Student: The target is a DUF6968 domain-containing protein from Nocardia, with this sequence: MTEPLIDFKRDVGPFGDPVATRELTSEVHGGPVIVAVGKPRPHPSLERTWFCPWRIEGIEDQPISGSPGVGIDGWQALDAAMEIAGAALQGSGHPVNFHGGPPGIRGMSSD

The starting minibinder is: SEEDEALIEEFLDQFEIIEKALKQAKKEGKKGDIDVIKDAFKSHYDNFYELLEDEEAKEELKEIYDKIMEEDFN

Backbone model:
């Protein structure tokens, strides 16, 4: 039996309703790229751990998602989610703008 | 512990995202982006470190973090 007793991603469930979104413009296709964070909440299997999901729509056919923001409380998890979503957007290599200017996303450098 | 092991595994999964961002920033030649990514990774490390209970797990996370900082963020 090699299945772990705790599987962080399996246990967190769906993204749910977004708490905040930012609509960016793709410099590739001209349409929207939407970065969203979900509700920070306690992890069901990890005592003392909070997580905050994120996702990015408009770059690929399916939303980009991955390891959520993680912290000791909802504030810290939310802050982390915004940073990791920014890193994911940076890692995509997909150029975007916010009203013609910098994306304004945590974890991304402004030009 | 099992909780600490899961947290370390998740830290490694999170690093995959950070690593892709770092590689993209290096490819584009944006040195300022590298510093921002480095600061973000330090912040995420601190979050995971504080969540760990076992001192052995904290030492393991620190070893992983230190190796990544030396090898990927030099």
């Amino acid at each position: 039996m090699t299945e772990p007793l705790i599987d962080f991603k399996r246990d967190v469930g769906p993204f749910g309703d977004p708490v905040a979104t930012r609509e960016l413009t793709s410099e590739v296709h001209g349409g929207p790229v939407i970065v969203a964070v979900g509700k920070p909440r306690p992890h069901p299997s990890l005592e003392r751990t909070w997580f905050c999901p994120w996702r990015i729509e408009g770059i690929e056919d399916q939303p980009i998602s991955g390891s959520p923001g993680v912290g000791i409380d909802g504030w810290q998890a939310l802050d982390a989610a915004m940073e990791i979503a920014g890193a994911a957007l940076q890692g995509s290599g997909h150029p975007v703008n916010f009203h013609g200017g910098p994306p304004g996303i945590r974890g991304m450098s402004s030009d | 512990s099992e909780e600490d092991e899961a947290l370390i595994e998740e830290f490694l999964d999170q690093f995959e995202i950070i690593e892709k961002a770092l590689k993209q920033a290096k490819k584009e030649g944006k040195k300022g982006d590298i510093d921002v990514i480095k600061d973000a990774f330090k912040s995420h490390y601190d979050n995971f470190y504080e969540l760990l209970e076992d001192e052995e797990a904290k030492e393991e996370l620190k070893e992983i973090y230190d190796k990544i900082m030396e090898e990927d963020f030099n």

Tutor: All the structures and outcomes we discuss come from a structural model, so they are predictions that no measurement has verified.

Student: E10Q, D33S and L51Q in the binder: keep or toss?

Tutor: Toss; predicted binding worsens. L51, on the binder's second helix, lies against the target's T49, G71 and I72, with a backbone hydrogen bond to R48. Glutamine trades all that for a hydrogen bond to T49. Q10, on the first helix, loses the salt bridge to target K9, while S33 still bonds to target S109. The lost packing and charge pairing could both contribute.

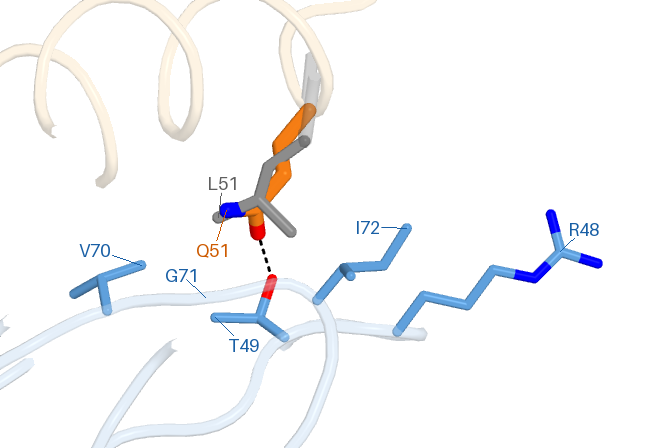
L51Q beside target R48, T49, G71 and I72, with the old side chain gray, the new one orange and target residues blue. Each close-up shows one of several predicted models, with close polar atoms joined by dashes; a bond that most other predictions lack is treated as absent in the text.

Student: Following D13L, A21N and L51N, how does the binder compare with the working design?

Tutor: It is predicted to bind far worse. No reliable pose emerges, so only the old contacts offer clues. Leucine cannot replace D13's salt bridge to target K9, and asparagine puts polar groups where A21 meets target A87 and Q90 and where L51 made nonpolar contacts.

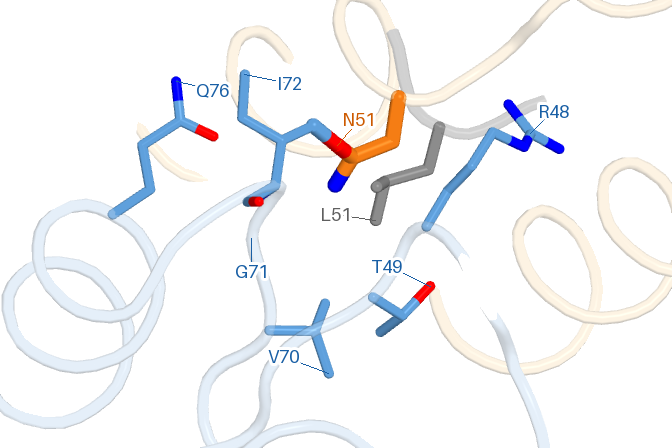
L51N with target R48, T49, G71 and I72.

Student: What would you expect E10K and E53D to do to binding strength?

Tutor: Probably weaken it greatly, and the model cannot place this variant with confidence. Lysine puts a positive charge where E10 paired with target K9, which may cause repulsion. In a binder loop, aspartate has less reach than E53, which paired with target R48.

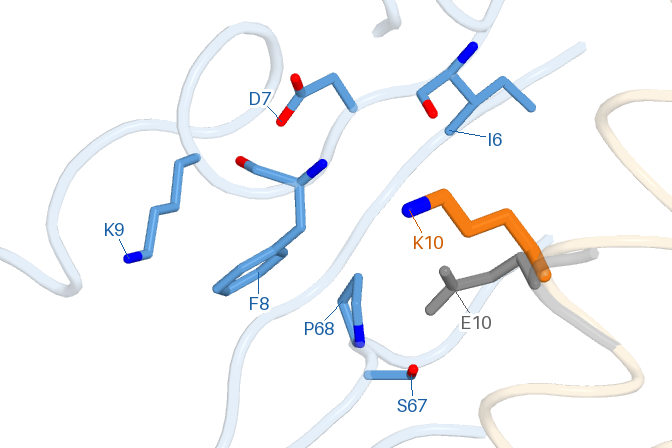
E10K with target F8, K9 and S67.

Student: Is the effect of Q14S and L51Y on affinity positive, negative or null?

Tutor: About null, as predicted, so the working design stays. S14 gives up a hydrogen bond to the backbone of target P68 but still touches I84. Y51 only grazes the target loop that leucine rested on, while binder F11 gains contact with target V70. Neither original residue appears indispensable, though gains may offset losses.

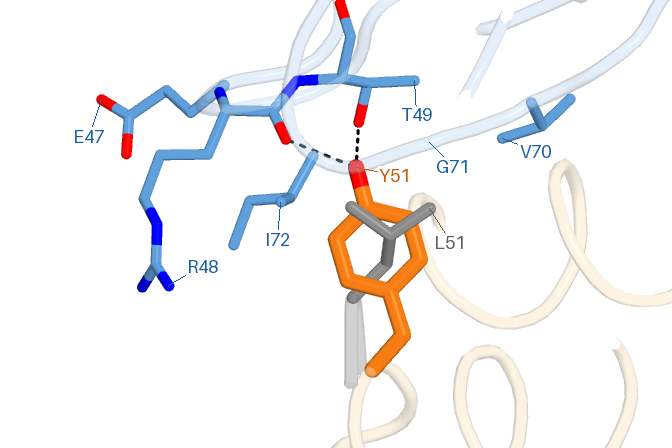
L51Y with target R48, T49, V70 and G71.

Student: Do A21T and L51V leave affinity intact?

Tutor: No, predicted affinity drops sharply. T21 bonds to the backbone of target A87, but binder Q24 comes away from target Q90 and G91. The shorter V51 keeps target G71 and I72 and loses T49. Threonine's branch may crowd the target helix, though valine could share the blame.

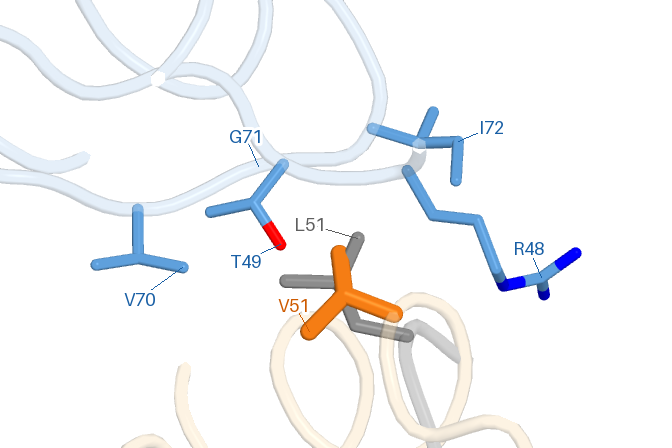
L51V with target T49, G71 and I72.

Student: In which direction do K20L and A40Q shift affinity?

Tutor: Downward; it likely drops. Position 20 switches from target G91 to F8, while Q40 touches target E83 as alanine did. Binder E10 leaves target F8 and K9 for R10, suggesting a rearrangement around the first helix, with no clear culprit.

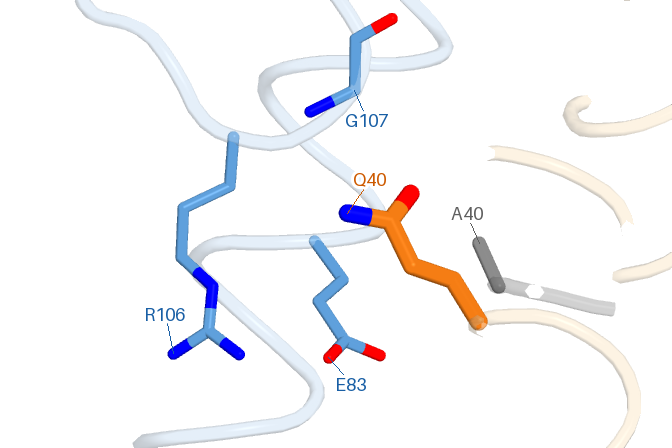
A40Q with target E83, R106 and G107.

Student: E3F, E10H and Q24K: keep or toss?

Tutor: Toss; predicted binding is much worse, with no dependable pose. Binder E3 had touched target L46 and bonded to the backbone of E47, E10 had paired with target K9, and Q24 had rested on target Q90, G91 and G93. Both ends of the first helix change, so the cause is unresolved.

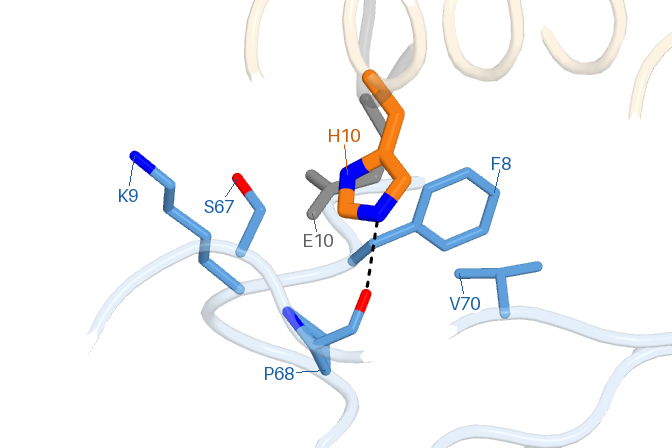
E10H with target F8, K9 and S67.

Student: After K30R, V36L and H44Y, how does the binder compare?

Tutor: It is expected to bind far worse. R30, in a loop previously clear of the target, only brushes it. L36 adds target Q90 and S109 to valine's G107 and M108, and position 44 moves from target A80 to I84. Meanwhile, binder Q14 loses target P68 and I84. Extra bulk on the second helix may displace the first.

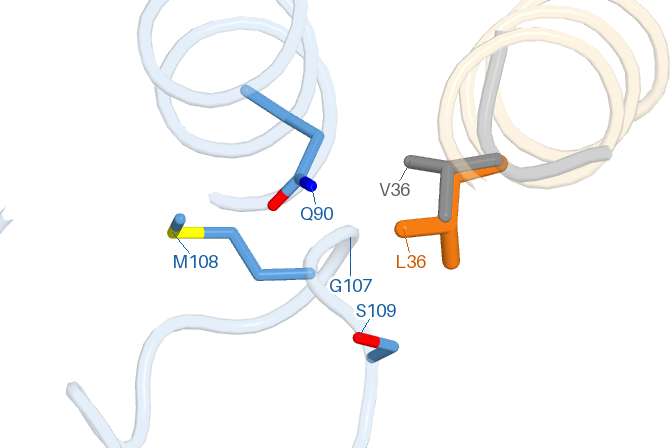
V36L with target Q90, G107, M108 and S109, the old binder laid onto the new pose.

Student: What should L7N, D33A and H44M do to binding?

Tutor: Probably weaken it severely; the binder's placement becomes uncertain. Asparagine is a poor substitute for L7's hydrophobic contact with target L46, and alanine cannot make D33's side-chain hydrogen bond to target S109. Methionine replaces a polar ring beside target A80. Any of these could matter.

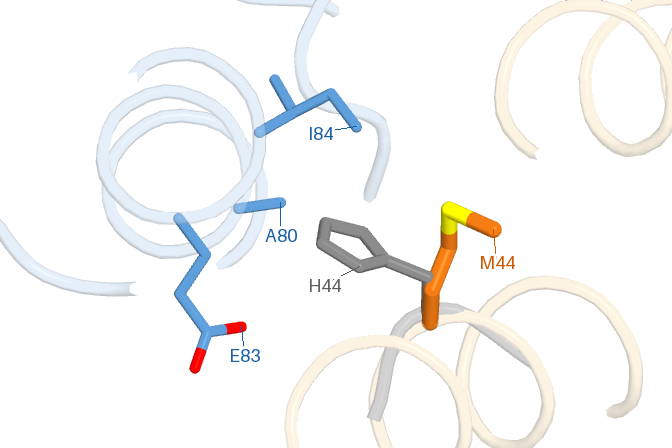
H44M with target A80, E83 and I84, the variant laid onto the earlier design's pose.

Student: Are E10Y, D33N and N47H positive, negative or null for affinity?

Tutor: Roughly null in the model, so none is carried forward. Y10 loses the bridge to target K9 but spreads over F8, H43, L46, P68 and V70. N33 bonds to target Q90, G107 and S110. H47 still touches target Q76 but loses asparagine's hydrogen bonds to it and the V70 backbone. The new contacts plausibly compensate, so position 10 need not always be acidic.

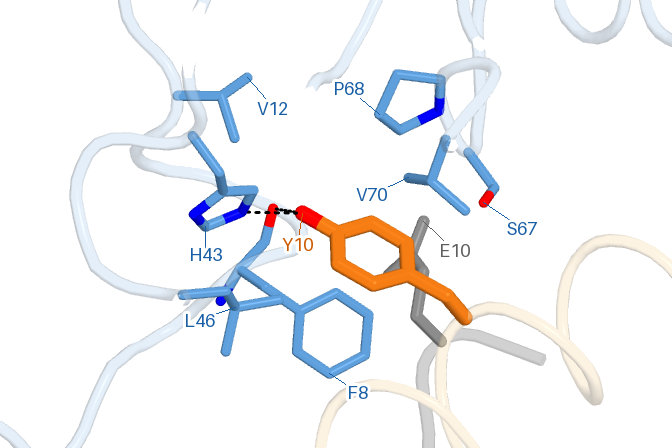
E10Y with target F8, H43, L46, P68 and V70.

Student: Does affinity survive A21Y and E28N intact?

Tutor: No, the predicted drop is large. Position 28 hardly reaches the target either way. Y21 shifts from target A87 and Q90 to A88 and G91, and binder I17 loses target I84 and A87. The ring probably needs more room than the facing helices allow. Every variant so far that enlarges A21 fares badly, though each has other substitutions.

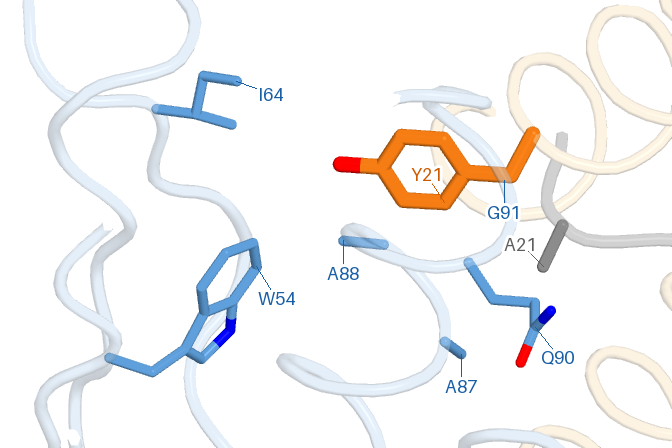
A21Y with target A87, A88, Q90 and G91.

Student: Which way do A6S, Q14I and A25K move affinity?

Tutor: Upward; it likely rises, and this becomes the working design. I14 exchanges the hydrogen bond to target P68 for packing against S67, and keeps I84, a natural partner for a hydrophobic side chain. K25 rests on target Q90, which alanine scarcely reached, and S6 retains target I6. Better packing is a plausible reason, but the credit belongs to the set.

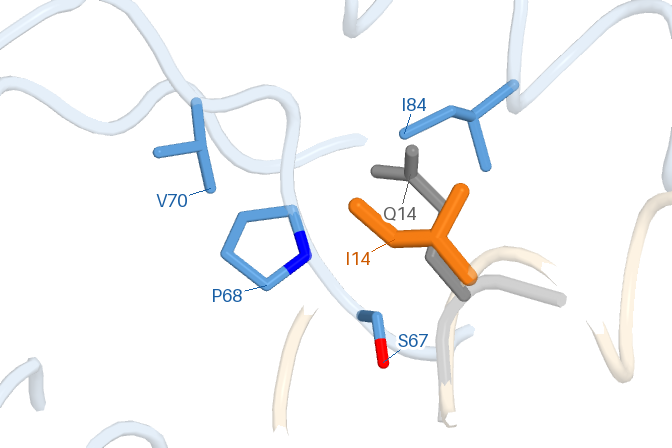
Q14I with target S67, P68 and I84.

Student: On that new background, I18R and N47D: keep or toss?

Tutor: Toss; predicted binding worsens greatly. R18 gains a salt bridge to target E83, where isoleucine only skimmed A87. D47 touches target Q76 but loses the hydrogen bond to the V70 backbone. Aspartate lacks asparagine's side-chain donor, and its charge may be costly to bury.

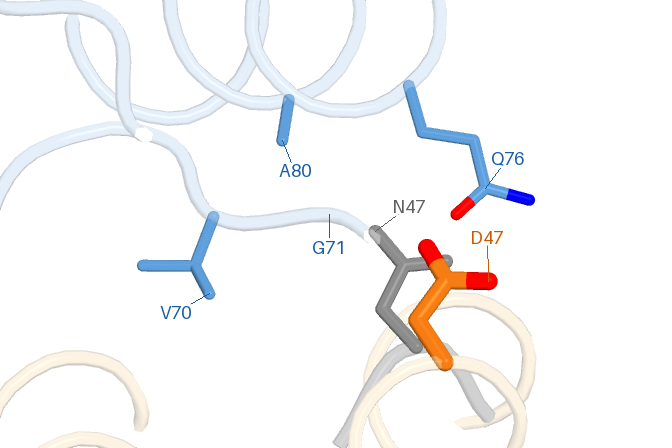
N47D with target V70, G71 and Q76.

Student: With E10R and E53D, how does the binder compare with the working design?

Tutor: Its predicted binding is far worse. R10 keeps target F8 but loses K9 and S67, and D53 no longer reaches target R48. Binder D13 also loses its bridge to K9. This echoes the lysine variant, but both include E53D, so charge reversal and shortening remain entangled.

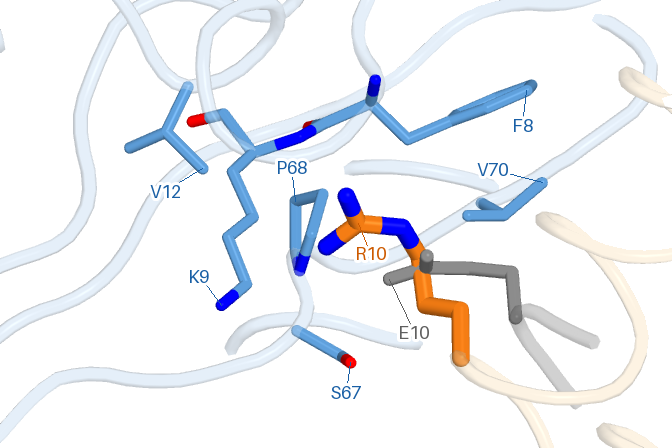
E10R with target F8, K9 and S67.

Student: What do you expect from E2M and N47G?

Tutor: Probably much weaker binding. Binder E2 only brushed target L5 and I6, and methionine makes no lasting contact. Glycine removes the hydrogen bond to target V70 and may loosen the second helix. Binder L7 and L51 also lose target L46 and G71, respectively. N47G is the likelier cause, though it is not isolated.

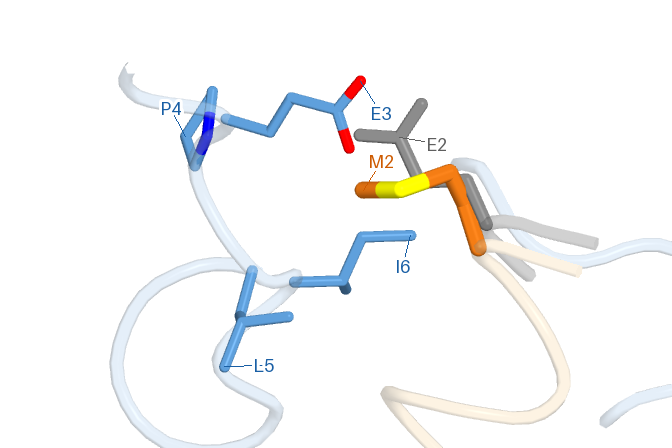
E2M with target P4, L5 and I6.

Student: Is the effect of V36A and F48V positive, negative or null?

Tutor: Negative, by prediction. A36 still touches target G107, but V48 hardly reaches target V70, which phenylalanine covered. Both substitutions shrink hydrophobic side chains, probably leaving less nonpolar surface buried.

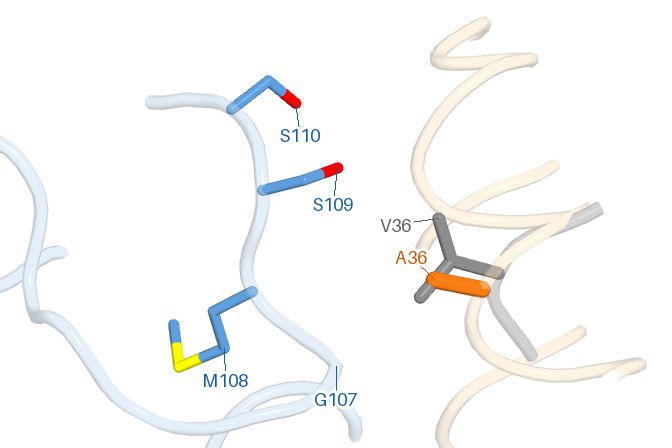
V36A with target G107, M108 and S109.

Student: Do E2K, E10Q and K20M leave affinity intact?

Tutor: No, computed affinity falls. K2 has no persistent partner, and M20 meets target G91 as lysine did. Q10 keeps target F8 but loses K9 and S67. That is the clearest loss, since glutamine gives up the charge without offering tyrosine's broad packing.

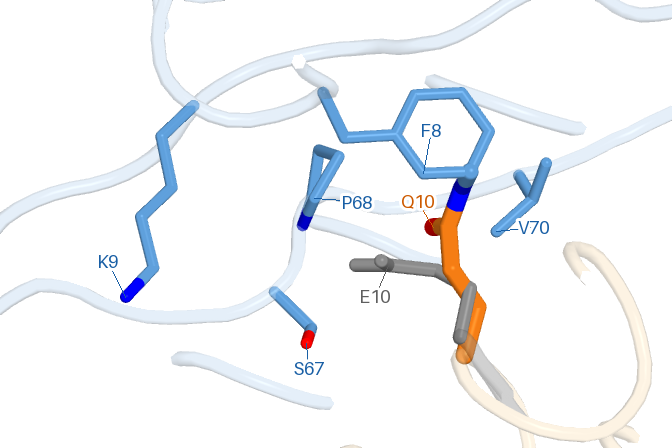
E10Q with target F8, K9 and S67.

Student: Predict the direction for E2D, L7F and S43T.

Tutor: Downward; affinity likely drops a long way. Neither D2 nor T43 holds a target contact, and their predecessors did little. F7 leaves target L46 for F8 and T49, while binder L51 loses target T49 and G71. The larger ring may be displacing its neighbor.

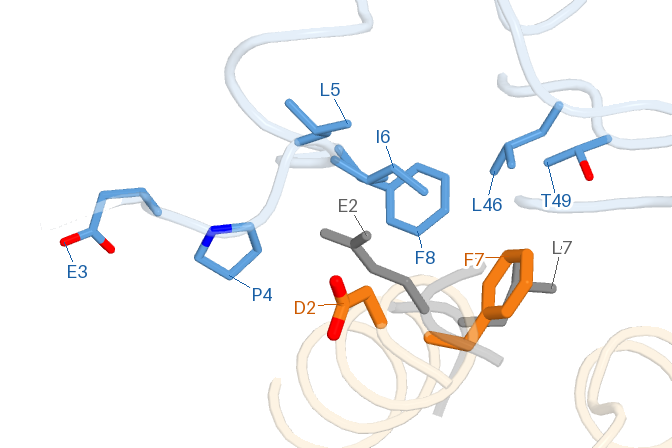
L7F and E2D with target L5, I6, F8, L46 and T49.

Student: A40V and H44Q: keep or toss?

Tutor: Keep; predicted binding improves, and both enter the working design. V40 retains target E83 and also reaches G107. Q44 preserves histidine's packing on target A80 and I84 and adds a hydrogen bond to E83. Binder S43 now bonds to E83 too, and N47 regains target Q76. A compact hydrophobic group beside a flexible donor seems to suit this patch, though their contributions cannot be separated.

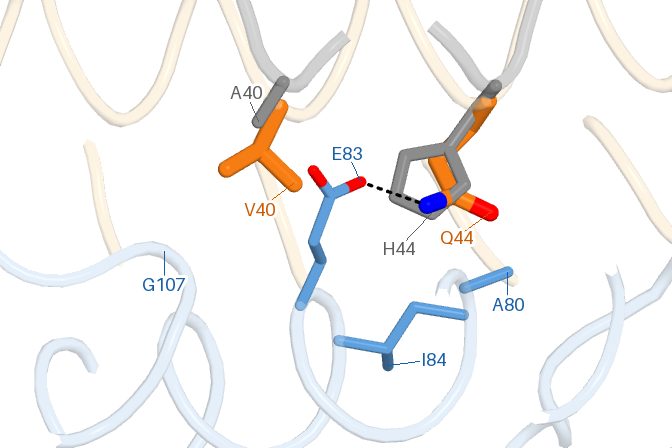
H44Q and A40V with target A80, E83, I84 and G107.

Student: Which design is best overall?

Tutor: That last variant, which carries A6S, Q14I, A25K, A40V and H44Q. It is predicted to bind far better than the starting design, with a confidently modelled interface. Its sequence is: SEEDESLIEEFLDIFEIIEKALKQKKKEGKKGDIDVIKDVFKSQYDNFYELLEDEEAKEELKEIYDKIMEEDFN

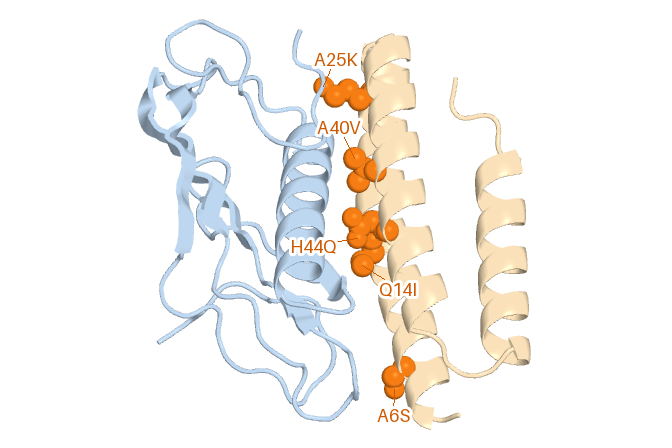
The final complex, with the target pale blue, the binder pale orange and side chains that differ from the start as orange spheres.

Student: So what does this target want from a binder?

Tutor: The predictions favor two helices fitted closely against the target's helix from Q76 to G91. On the binder's first helix, that means isoleucines at 14 and 17 against target I84, a small alanine at 21 against A87, and K25 reaching Q90. On the second, they favor valines at 36 and 40 near target G107, donors at 43 and 44 for target E83, and asparagine at 47 for the target's V70 backbone and Q76.

Around that center, they favor L7 on target L46, F48 on V70, L51 on T49, G71 and I72, and E53 paired with R48. E10 sits against target F8 and bonds to S67, although its bridge to K9 is not among the final contacts. Tyrosine appears tolerable at 10 or 51 in the combinations tried.

The predictions argue against positive charge at 10, larger residues at 21, added bulk at 7 or 36, aspartate or glycine at 47, and shorter side chains at 48, 51 or 53. Because the substitutions always come in groups, each of these preferences is an inference.